A tryptophan on a β-strand is the landmark of this site on the HicB-like antitoxin of toxin-antitoxin system domain-containing protein. Beside it run a strand with backbone available for hydrogen bonding and a helix rich in acidic residues.

Target sequence: MEYTVILHPAEEGGYWGEVPALEGCFSQGQTVEETISNIREAIESHLIALKEDGKQAPKDQTMVFSHIEI

Starting design, a 92-residue minibinder: QHYISMKEYAAFRSAIESGDEKGALELLEKFKTDKEYNPRQALISILLNIQNKLALLLLEEMLKIVDEDPEGYDHAIIARLKRVYEKVKAAN

Folding the sequences together gives this model.
């Protein structure tokens, strides 16, 4: 199963990441690689918590990213 | 979204890597007092990234804290803490 992760550069350096399909699923890291590793663990734990609550794992959200020149 | 500053993140990470017990106590205090979900996730990630004996000790203390007050912590925090504890325990 795959989930989209959005990484945001932090103003002080490093990154934080969020998972659109999993509200509140989040992590931070000093590098892109560290942040992805940390959010992978966050996703796995989030899904276990949903399962323990008798909930189904949400399907990943469909997103389109585009650029618009003005 | 609320997160810890990257300055704090780096300081906590450095403290745990070097075995700094004062920094470890500060990390534990932030876990207890910062009730926001995202800062707690970040602190757990630091311990997972390092996996030394100090990290294991802190995970054991965090497990005691959540066991004593399970309603004060999101279920996803508790689930992540348990998973991370098992990984770090296996590494030590």
């Amino acid at each position: 199963m795959e989930y989209t992760v959005i990484l945001h550069p932090a103003e002080e350096g490093g990154y934080w990441g969020e998972v659109p399909a999993l509200e509140g699923c989040f992590s931070q890291g000093q590098t892109v690689e560290e942040t992805i590793s940390n959010i992978r663990e966050a996703i796995e734990s989030h899904l276990i918590a949903l399962k323990e609550d008798g909930k189904q794992a949400p399907k990943d959200q469909t997103m389109v990213f585009s650029h618009i020149e003005i | 979204q609320h997160y810890i500053s990257m300055k704090e993140y780096a300081a906590f990470r450095s403290a745990i890597e070097s075995g700094d017990e004062k920094g470890a106590l500060e990390l534990l205090e932030k876990f207890k007092t910062d009730k926001e979900y995202n800062p707690r996730q970040a602190l757990i990630s630091i311990l997972l990234n390092i996996q030394n004996k100090l990290a294991l000790l802190l995970l054991e203390e965090m497990l005691k804290i959540v066991d004593e007050d399970p309603e004060g912590y999101d279920h996803a925090i508790i689930a992540r803490l348990k998973r991370v504890y098992e990984k770090v325990k296996a590494a030590n």

All structures and outcomes here come from computational prediction, and none has been measured in an experiment.

The binder's N-terminal loop and helix 1 lie against target Glu12, Trp16 and Phe26 to Gln30. Its helix 3 bridges strand and helix, and its helix 5 follows the target helix toward Asp53. Substitutions are always in the binder, and each variant is compared with the working design, the best so far.

## Variant 1: positions 4 and 83

The variant with isoleucine 4 to glutamate and arginine 83 to lysine is predicted to bind less strongly. Ile4 makes a backbone hydrogen bond to target Gln28, while Arg83 forms a salt bridge with target Glu44, bonds to Ser45 and leans on Ile48. The variant cannot be placed reliably, so neither substitution can be singled out.

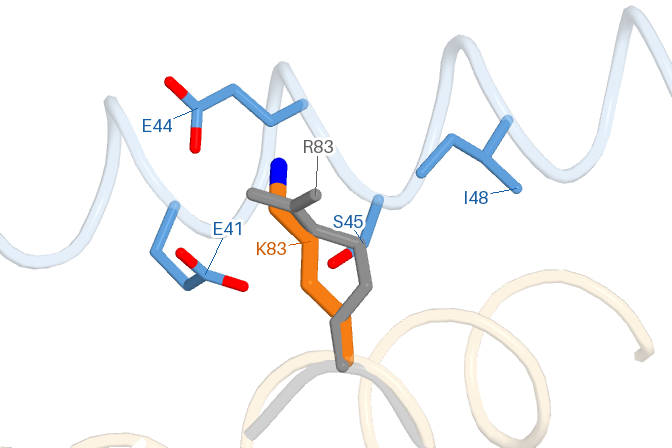
Arginine 83 to lysine, overlaid on the earlier pose, with the old side chain gray, the new one orange, and target Glu41, Glu44, Ser45 and Ile48 blue. Throughout, dashed lines are the polar contacts of just the one model drawn; the discussion ignores those that don't recur across predictions.

## Variant 2: position 9

I'd call tyrosine 9 to histidine neutral for predicted binding. In helix 1, Tyr9 lies along target Gln28 to Gln30 and hydrogen bonds to Glu34, Asn38 and the Gln28 backbone. The smaller histidine only rests against Gln28, and the contacts do not explain why this costs so little.

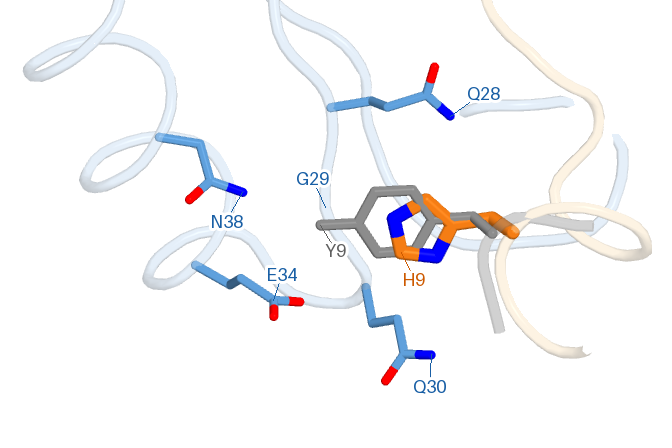
Tyrosine 9 to histidine, with target Gln28 to Gln30, Glu34 and Asn38.

## Variant 3: positions 13 and 83

Arginine 13 to proline with arginine 83 to isoleucine is predicted to compromise affinity. The arginines pair with target Glu34 and Glu44, respectively. No dependable pose emerges, but both charges are gone, and proline may also distort helix 1.

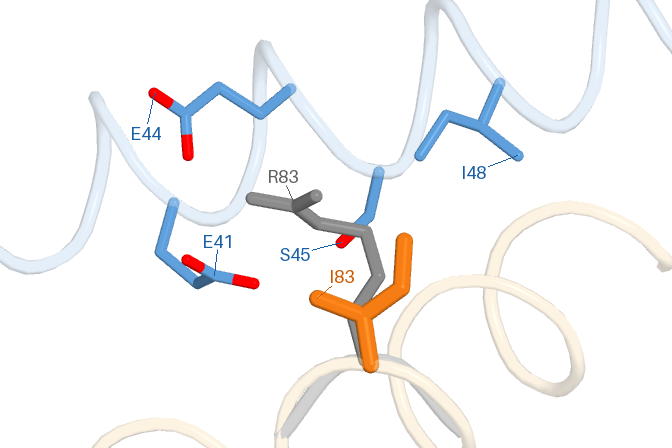
Arginine 83 to isoleucine, overlaid on the earlier pose, with target Glu41, Glu44, Ser45 and Ile48.

## Variant 4: position 6

As a result of methionine 6 to leucine, predicted affinity is lost. Met6, at the start of helix 1, lies against target Gly13, Gly14 and Gln30. The new placement is uncertain, though a flexible, unbranched chain may fit this glycine-lined surface better than a branched one.

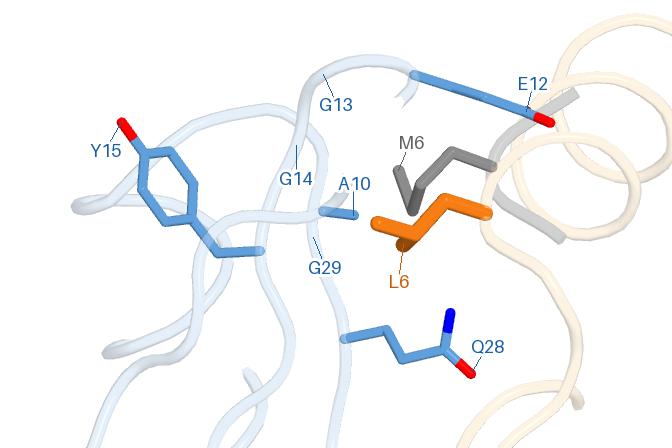
Methionine 6 to leucine, with target Glu12 to Tyr15, Gln28 and Gly29.

## Variant 5: position 79

The alanine 79 to leucine variant is expected to bind about as strongly as the working design. From helix 5, alanine touches only target Ala49. Leucine also reaches Ile48, but the extra nonpolar contact brings no clear benefit.

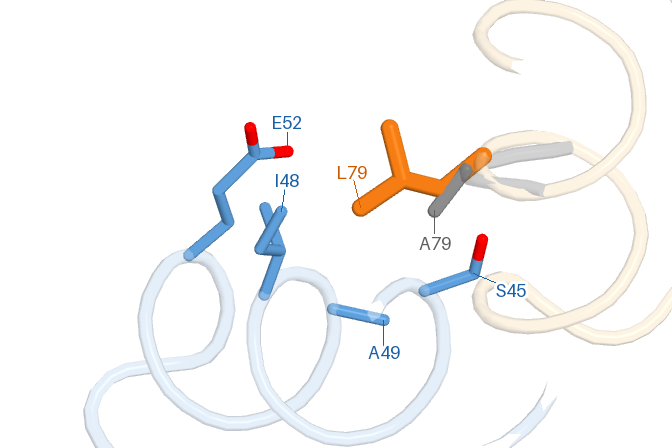
Alanine 79 to leucine, with target Ser45, Ile48, Ala49 and Glu52.

## Variant 6: positions 5 and 83

I'd call serine 5 to tyrosine with arginine 83 to threonine a predicted loser for binding. Ser5, in the loop, only grazes target Glu12, and threonine cannot reproduce the salt bridge to target Glu44. The pose is unresolved. All three replacements of Arg83 so far fare worse, which suggests it matters, although each has a companion substitution.

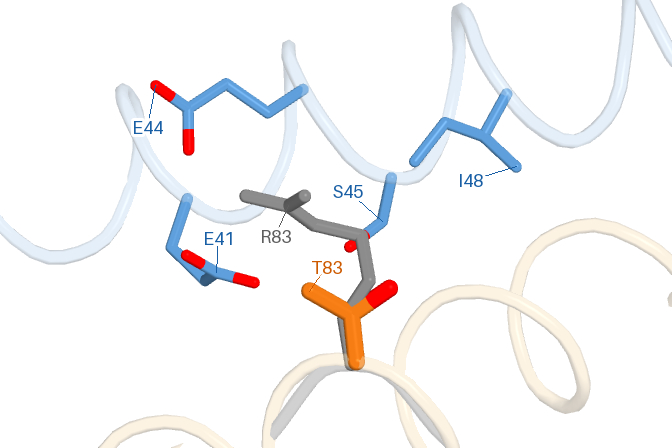
Arginine 83 to threonine, overlaid on the earlier pose, with target Glu41, Glu44, Ser45 and Ile48.

## Variant 7: positions 1, 6 and 25

Combining glutamine 1 to asparagine, methionine 6 to tyrosine and leucine 25 to glutamate compromises computed affinity. Gln1 rests on target Trp16, whereas Leu25, in helix 2, has no consistent target contact. With no trustworthy pose, a ring crowding the target glycines and a charge unsettling the binder's fold are only possibilities.

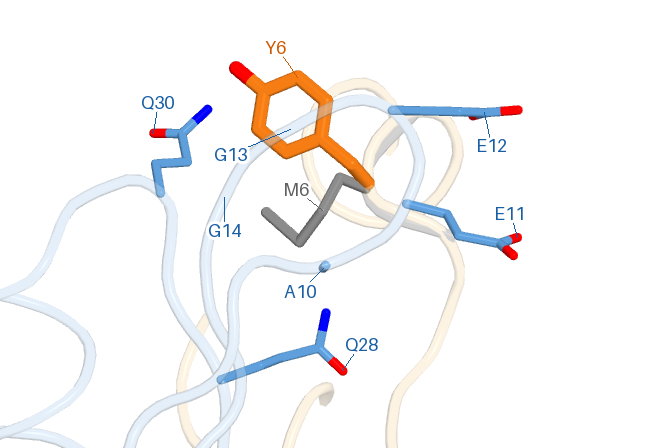
Methionine 6 to tyrosine, with target Ala10 to Gly14, Gln28 and Gln30.

## Variant 8: position 42

With alanine 42 to glutamate, modelled affinity is neither gained nor lost. This helix 3 position keeps its contact with target Gln28 and adds hydrogen bonds to Ser27 and the Gln28 backbone. Binder Tyr3, Met6 and Tyr37 each lose a contact, which may offset the gain.

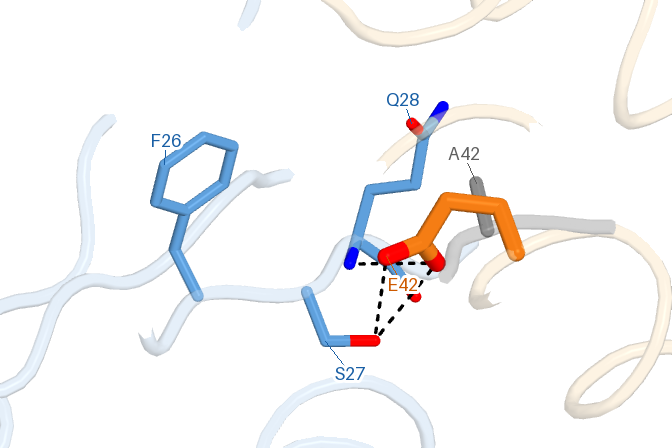
Alanine 42 to glutamate, with target Phe26, Ser27 and Gln28.

## Variant 9: positions 79 and 80

The variant with alanine 79 to leucine and arginine 80 to tryptophan is predicted to bind about as strongly. Leu79 spreads over target Ile48, Ala49 and Glu52. Trp80 stays against target Glu41 and Ser45 but lacks arginine's hydrogen bond to the target Asn38 backbone, so that bond may be dispensable.

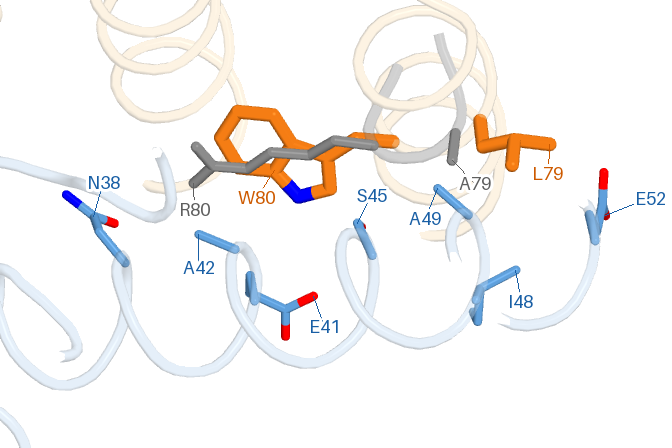
Arginine 80 to tryptophan and alanine 79 to leucine, with target residues including Glu41, Ser45, Ile48 and Ala49.

## Variant 10: positions 48 and 87

I'd call leucine 48 to phenylalanine with lysine 87 to glutamate neutral for expected binding. Either side chain at 48, in helix 3, rests on target Glu41. Reversing the charge at 87 removes a salt bridge to target Glu44, which apparently contributes little.

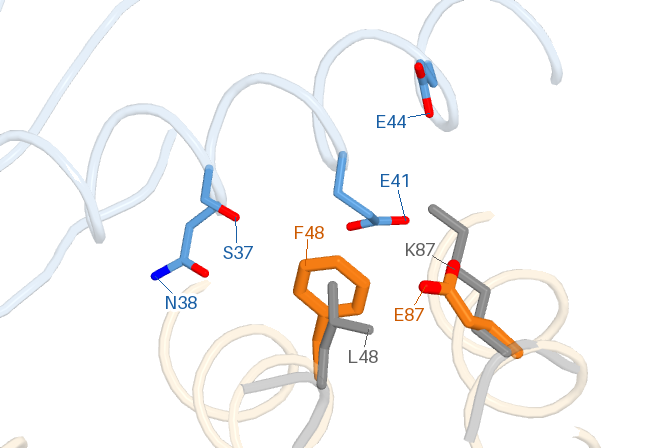
Leucine 48 to phenylalanine and lysine 87 to glutamate, with target Ser37, Asn38, Glu41 and Glu44.

## Variant 11: positions 13 and 79

Arginine 13 to lysine with alanine 79 to valine greatly boosts predicted affinity. Lysine preserves the hydrogen bond to target Gln30 and the salt bridge with Glu34. Valine extends alanine's contact with target Ala49 to Ser45 and Ile48. Its compact branch may suit this patch better than leucine does, but neither substitution is tested alone. Both enter the working design.

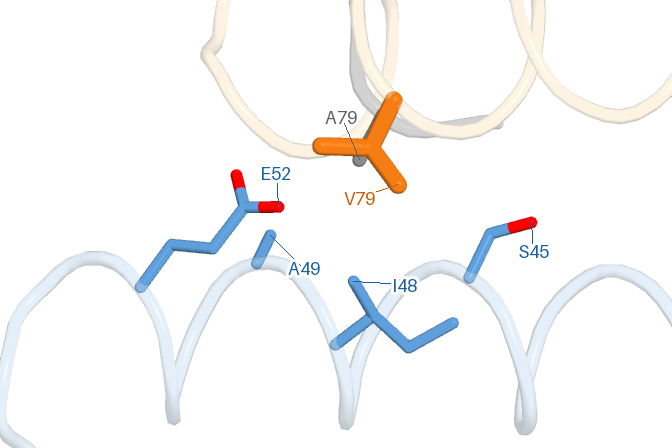
Alanine 79 to valine, with target Ser45, Ile48, Ala49 and Glu52.

## Variant 12: positions 6, 49 and 75

As a result of methionine 6 to arginine, asparagine 49 to glutamine and histidine 75 to glycine, much of the predicted affinity is lost. In the working design, Asn49 hydrogen bonds to target Glu34, and His75 to target Glu52 and Asp53. The variant has no reliable placement. Lost methionine packing, lost histidine bonds or a helix 5 loosened by glycine could each contribute.

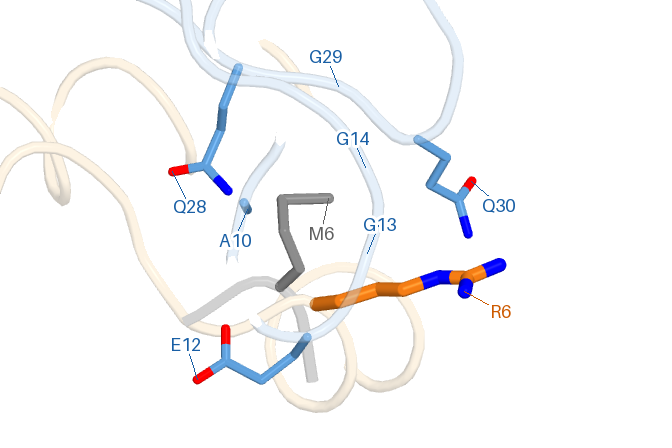
Methionine 6 to arginine, with target Ala10, Glu12 to Gly14 and Gln28 to Gln30.

## Variant 13: positions 6 and 45

The variant with methionine 6 to tyrosine and serine 45 to leucine is expected to bind far less strongly. Position 6 loses its contact with target Gly14 and its backbone bond to Glu12. Leu45 still touches target Asn38 but cannot donate serine's hydrogen bond to Ser27. Variant 9 loses that bond without penalty, so suspicion falls more on the tyrosine or on leucine's bulk.

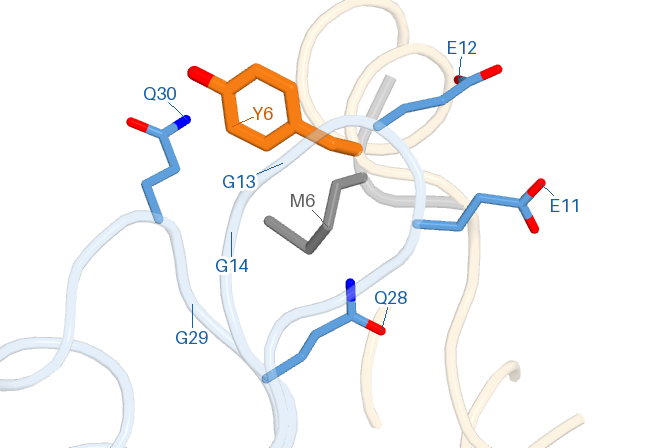
Methionine 6 to tyrosine, with target Glu11 to Gly14 and Gln28 to Gln30.

## Variant 14: position 80

I'd call arginine 80 to glutamine a predicted winner for binding. Arginine pairs with target Glu41, bonds to the Asn38 backbone and touches Ala42 and Ser45, whereas glutamine keeps only the Ser45 contact. These losses do not explain the gain. The smaller residue may let its neighbors settle, as binder Gln41 replaces binder Ser45 in bonding to target Ser27. Gln80 is carried forward.

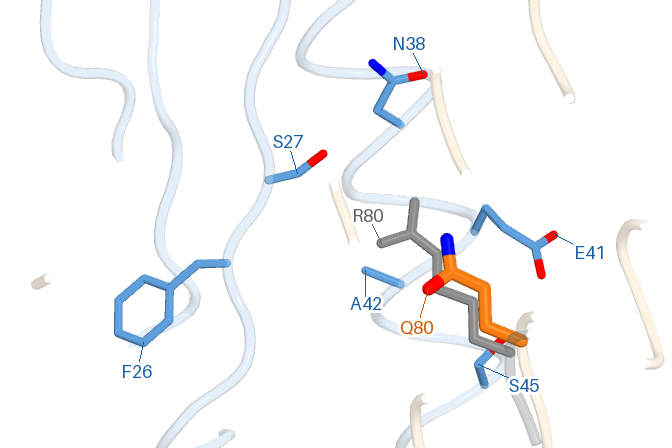
Arginine 80 to glutamine, with target Phe26, Ser27, Asn38, Glu41, Ala42 and Ser45.

## Variant 15: positions 1 and 4

Glutamine 1 to asparagine with isoleucine 4 to leucine is expected to spare affinity. The shorter Asn1 slips away from target Trp16 and Phe26. Leu4 retains the bond to target Gln28, as suits an interaction made through the backbone. Neither is kept.

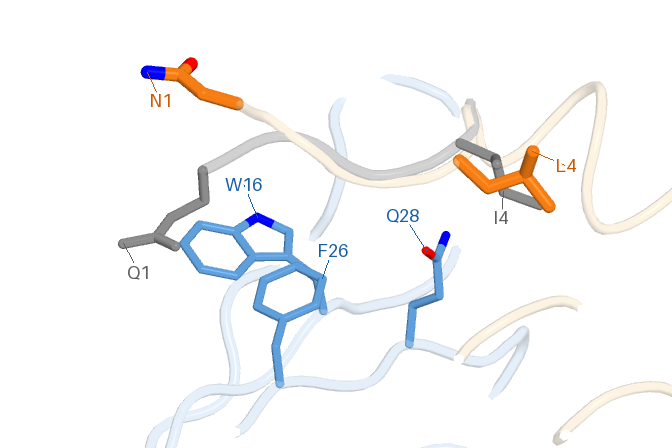
Glutamine 1 to asparagine and isoleucine 4 to leucine, with target Trp16, Phe26 and Gln28.

## Variant 16: positions 9 and 79

With tyrosine 9 to aspartate and valine 79 to serine, computed affinity falls sharply. Asp9 bonds only to target Gln28, giving up the ring's packing and its bonds to Glu34 and Asn38. Ser79 touches target Ser45 but not Ile48 or Ala49. Since histidine is tolerated at 9, repulsion from target Glu34 or lost nonpolar contact at 79 may matter more than the missing bonds.

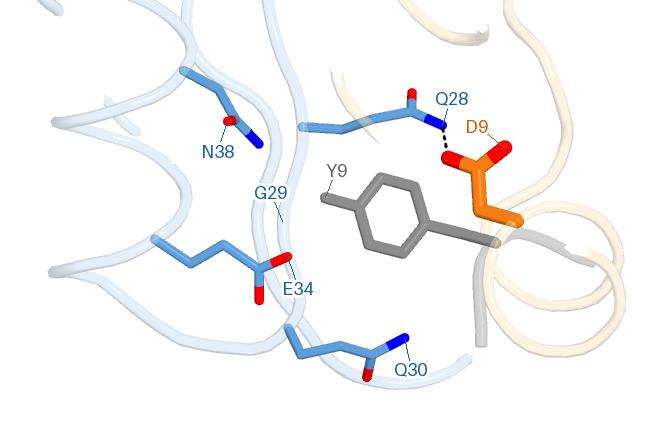
Tyrosine 9 to aspartate, with target Gln28 to Gln30, Glu34 and Asn38.

## Variant 17: positions 3, 7 and 49

The variant with tyrosine 3 to tryptophan, lysine 7 to asparagine and asparagine 49 to glutamine is predicted to bind more strongly. Trp3 gives up a hydrogen bond to target Trp16, but its broader ring covers Phe26 and Ser27 as well as Trp16 and Gln28. Asn7 adds a side-chain bond to target Glu12 alongside the backbone one. The longer Gln49 bonds to target Ser37 as well as Asn38. The credit cannot be divided, and all three are carried forward.

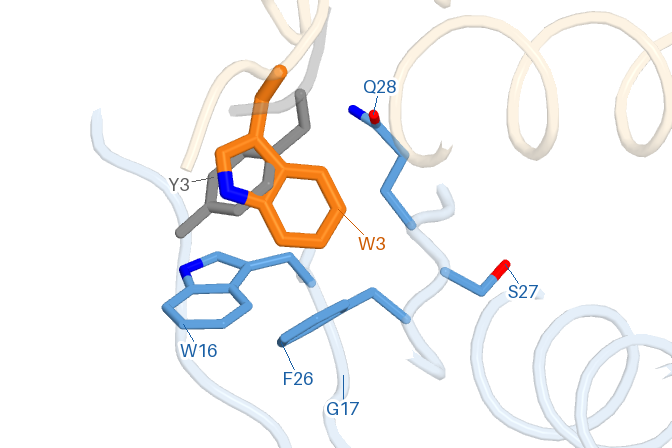
Tyrosine 3 to tryptophan, with target Trp16, Gly17 and Phe26 to Gln28.

## Variant 18: positions 3, 76 and 79

I'd call tryptophan 3 to valine, alanine 76 to glutamine and valine 79 to tyrosine together a heavy loser for predicted binding. Val3 no longer reaches target Phe26 or Ser27. Gln76 touches target Ala49 in addition to His46, while Tyr79 trades target Ser45 for Glu52. Binder His75 loses its contact with target Ala49 and its bond to Glu52, so crowding on helix 5 may compound the thinner strand coverage.

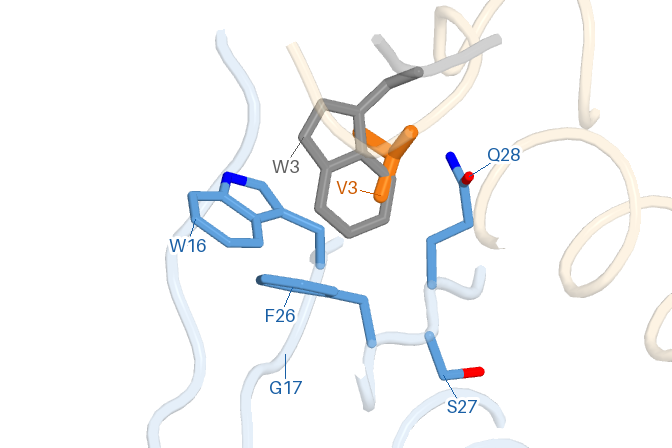
Tryptophan 3 to valine, with target Trp16, Gly17 and Phe26 to Gln28.

## The final design and what the target wants

The best design is variant 17, predicted to bind far better than the start. It carries Trp3, Asn7, Lys13, Gln49, Val79 and Gln80.

Final sequence: QHWISMNEYAAFKSAIESGDEKGALELLEKFKTDKEYNPRQALISILLQIQNKLALLLLEEMLKIVDEDPEGYDHAIIVQLKRVYEKVKAAN

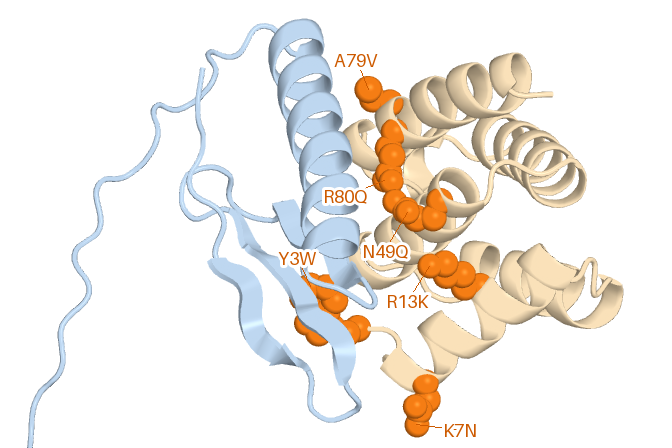
The final complex, with the target pale blue, the binder pale orange and side chains that differ from the start as orange spheres.

On the strand side, the predictions favor a large aromatic at binder position 3 over target Trp16 and Phe26, a backbone bond from 4 to target Gln28, and methionine at 6 against the target glycines. They also favor an amide at 7 for target Glu12 and an uncharged ring at 9.

Along the target helix, they favor positive side chains at binder positions 13 and 83, facing target Glu34 and Glu44, and histidine at 75 for target Glu52 and Asp53. A compact nonpolar residue suits 79, and glutamine suits 49 and 80. Of the retained substitutions, only Gln80 is tested alone.

The predictions argue against replacing binder Met6 and, less directly, Arg83. Proline at 13, aspartate at 9, valine at 3, glycine at 75, and serine or tyrosine at 79 appear only in losing combinations and are best avoided.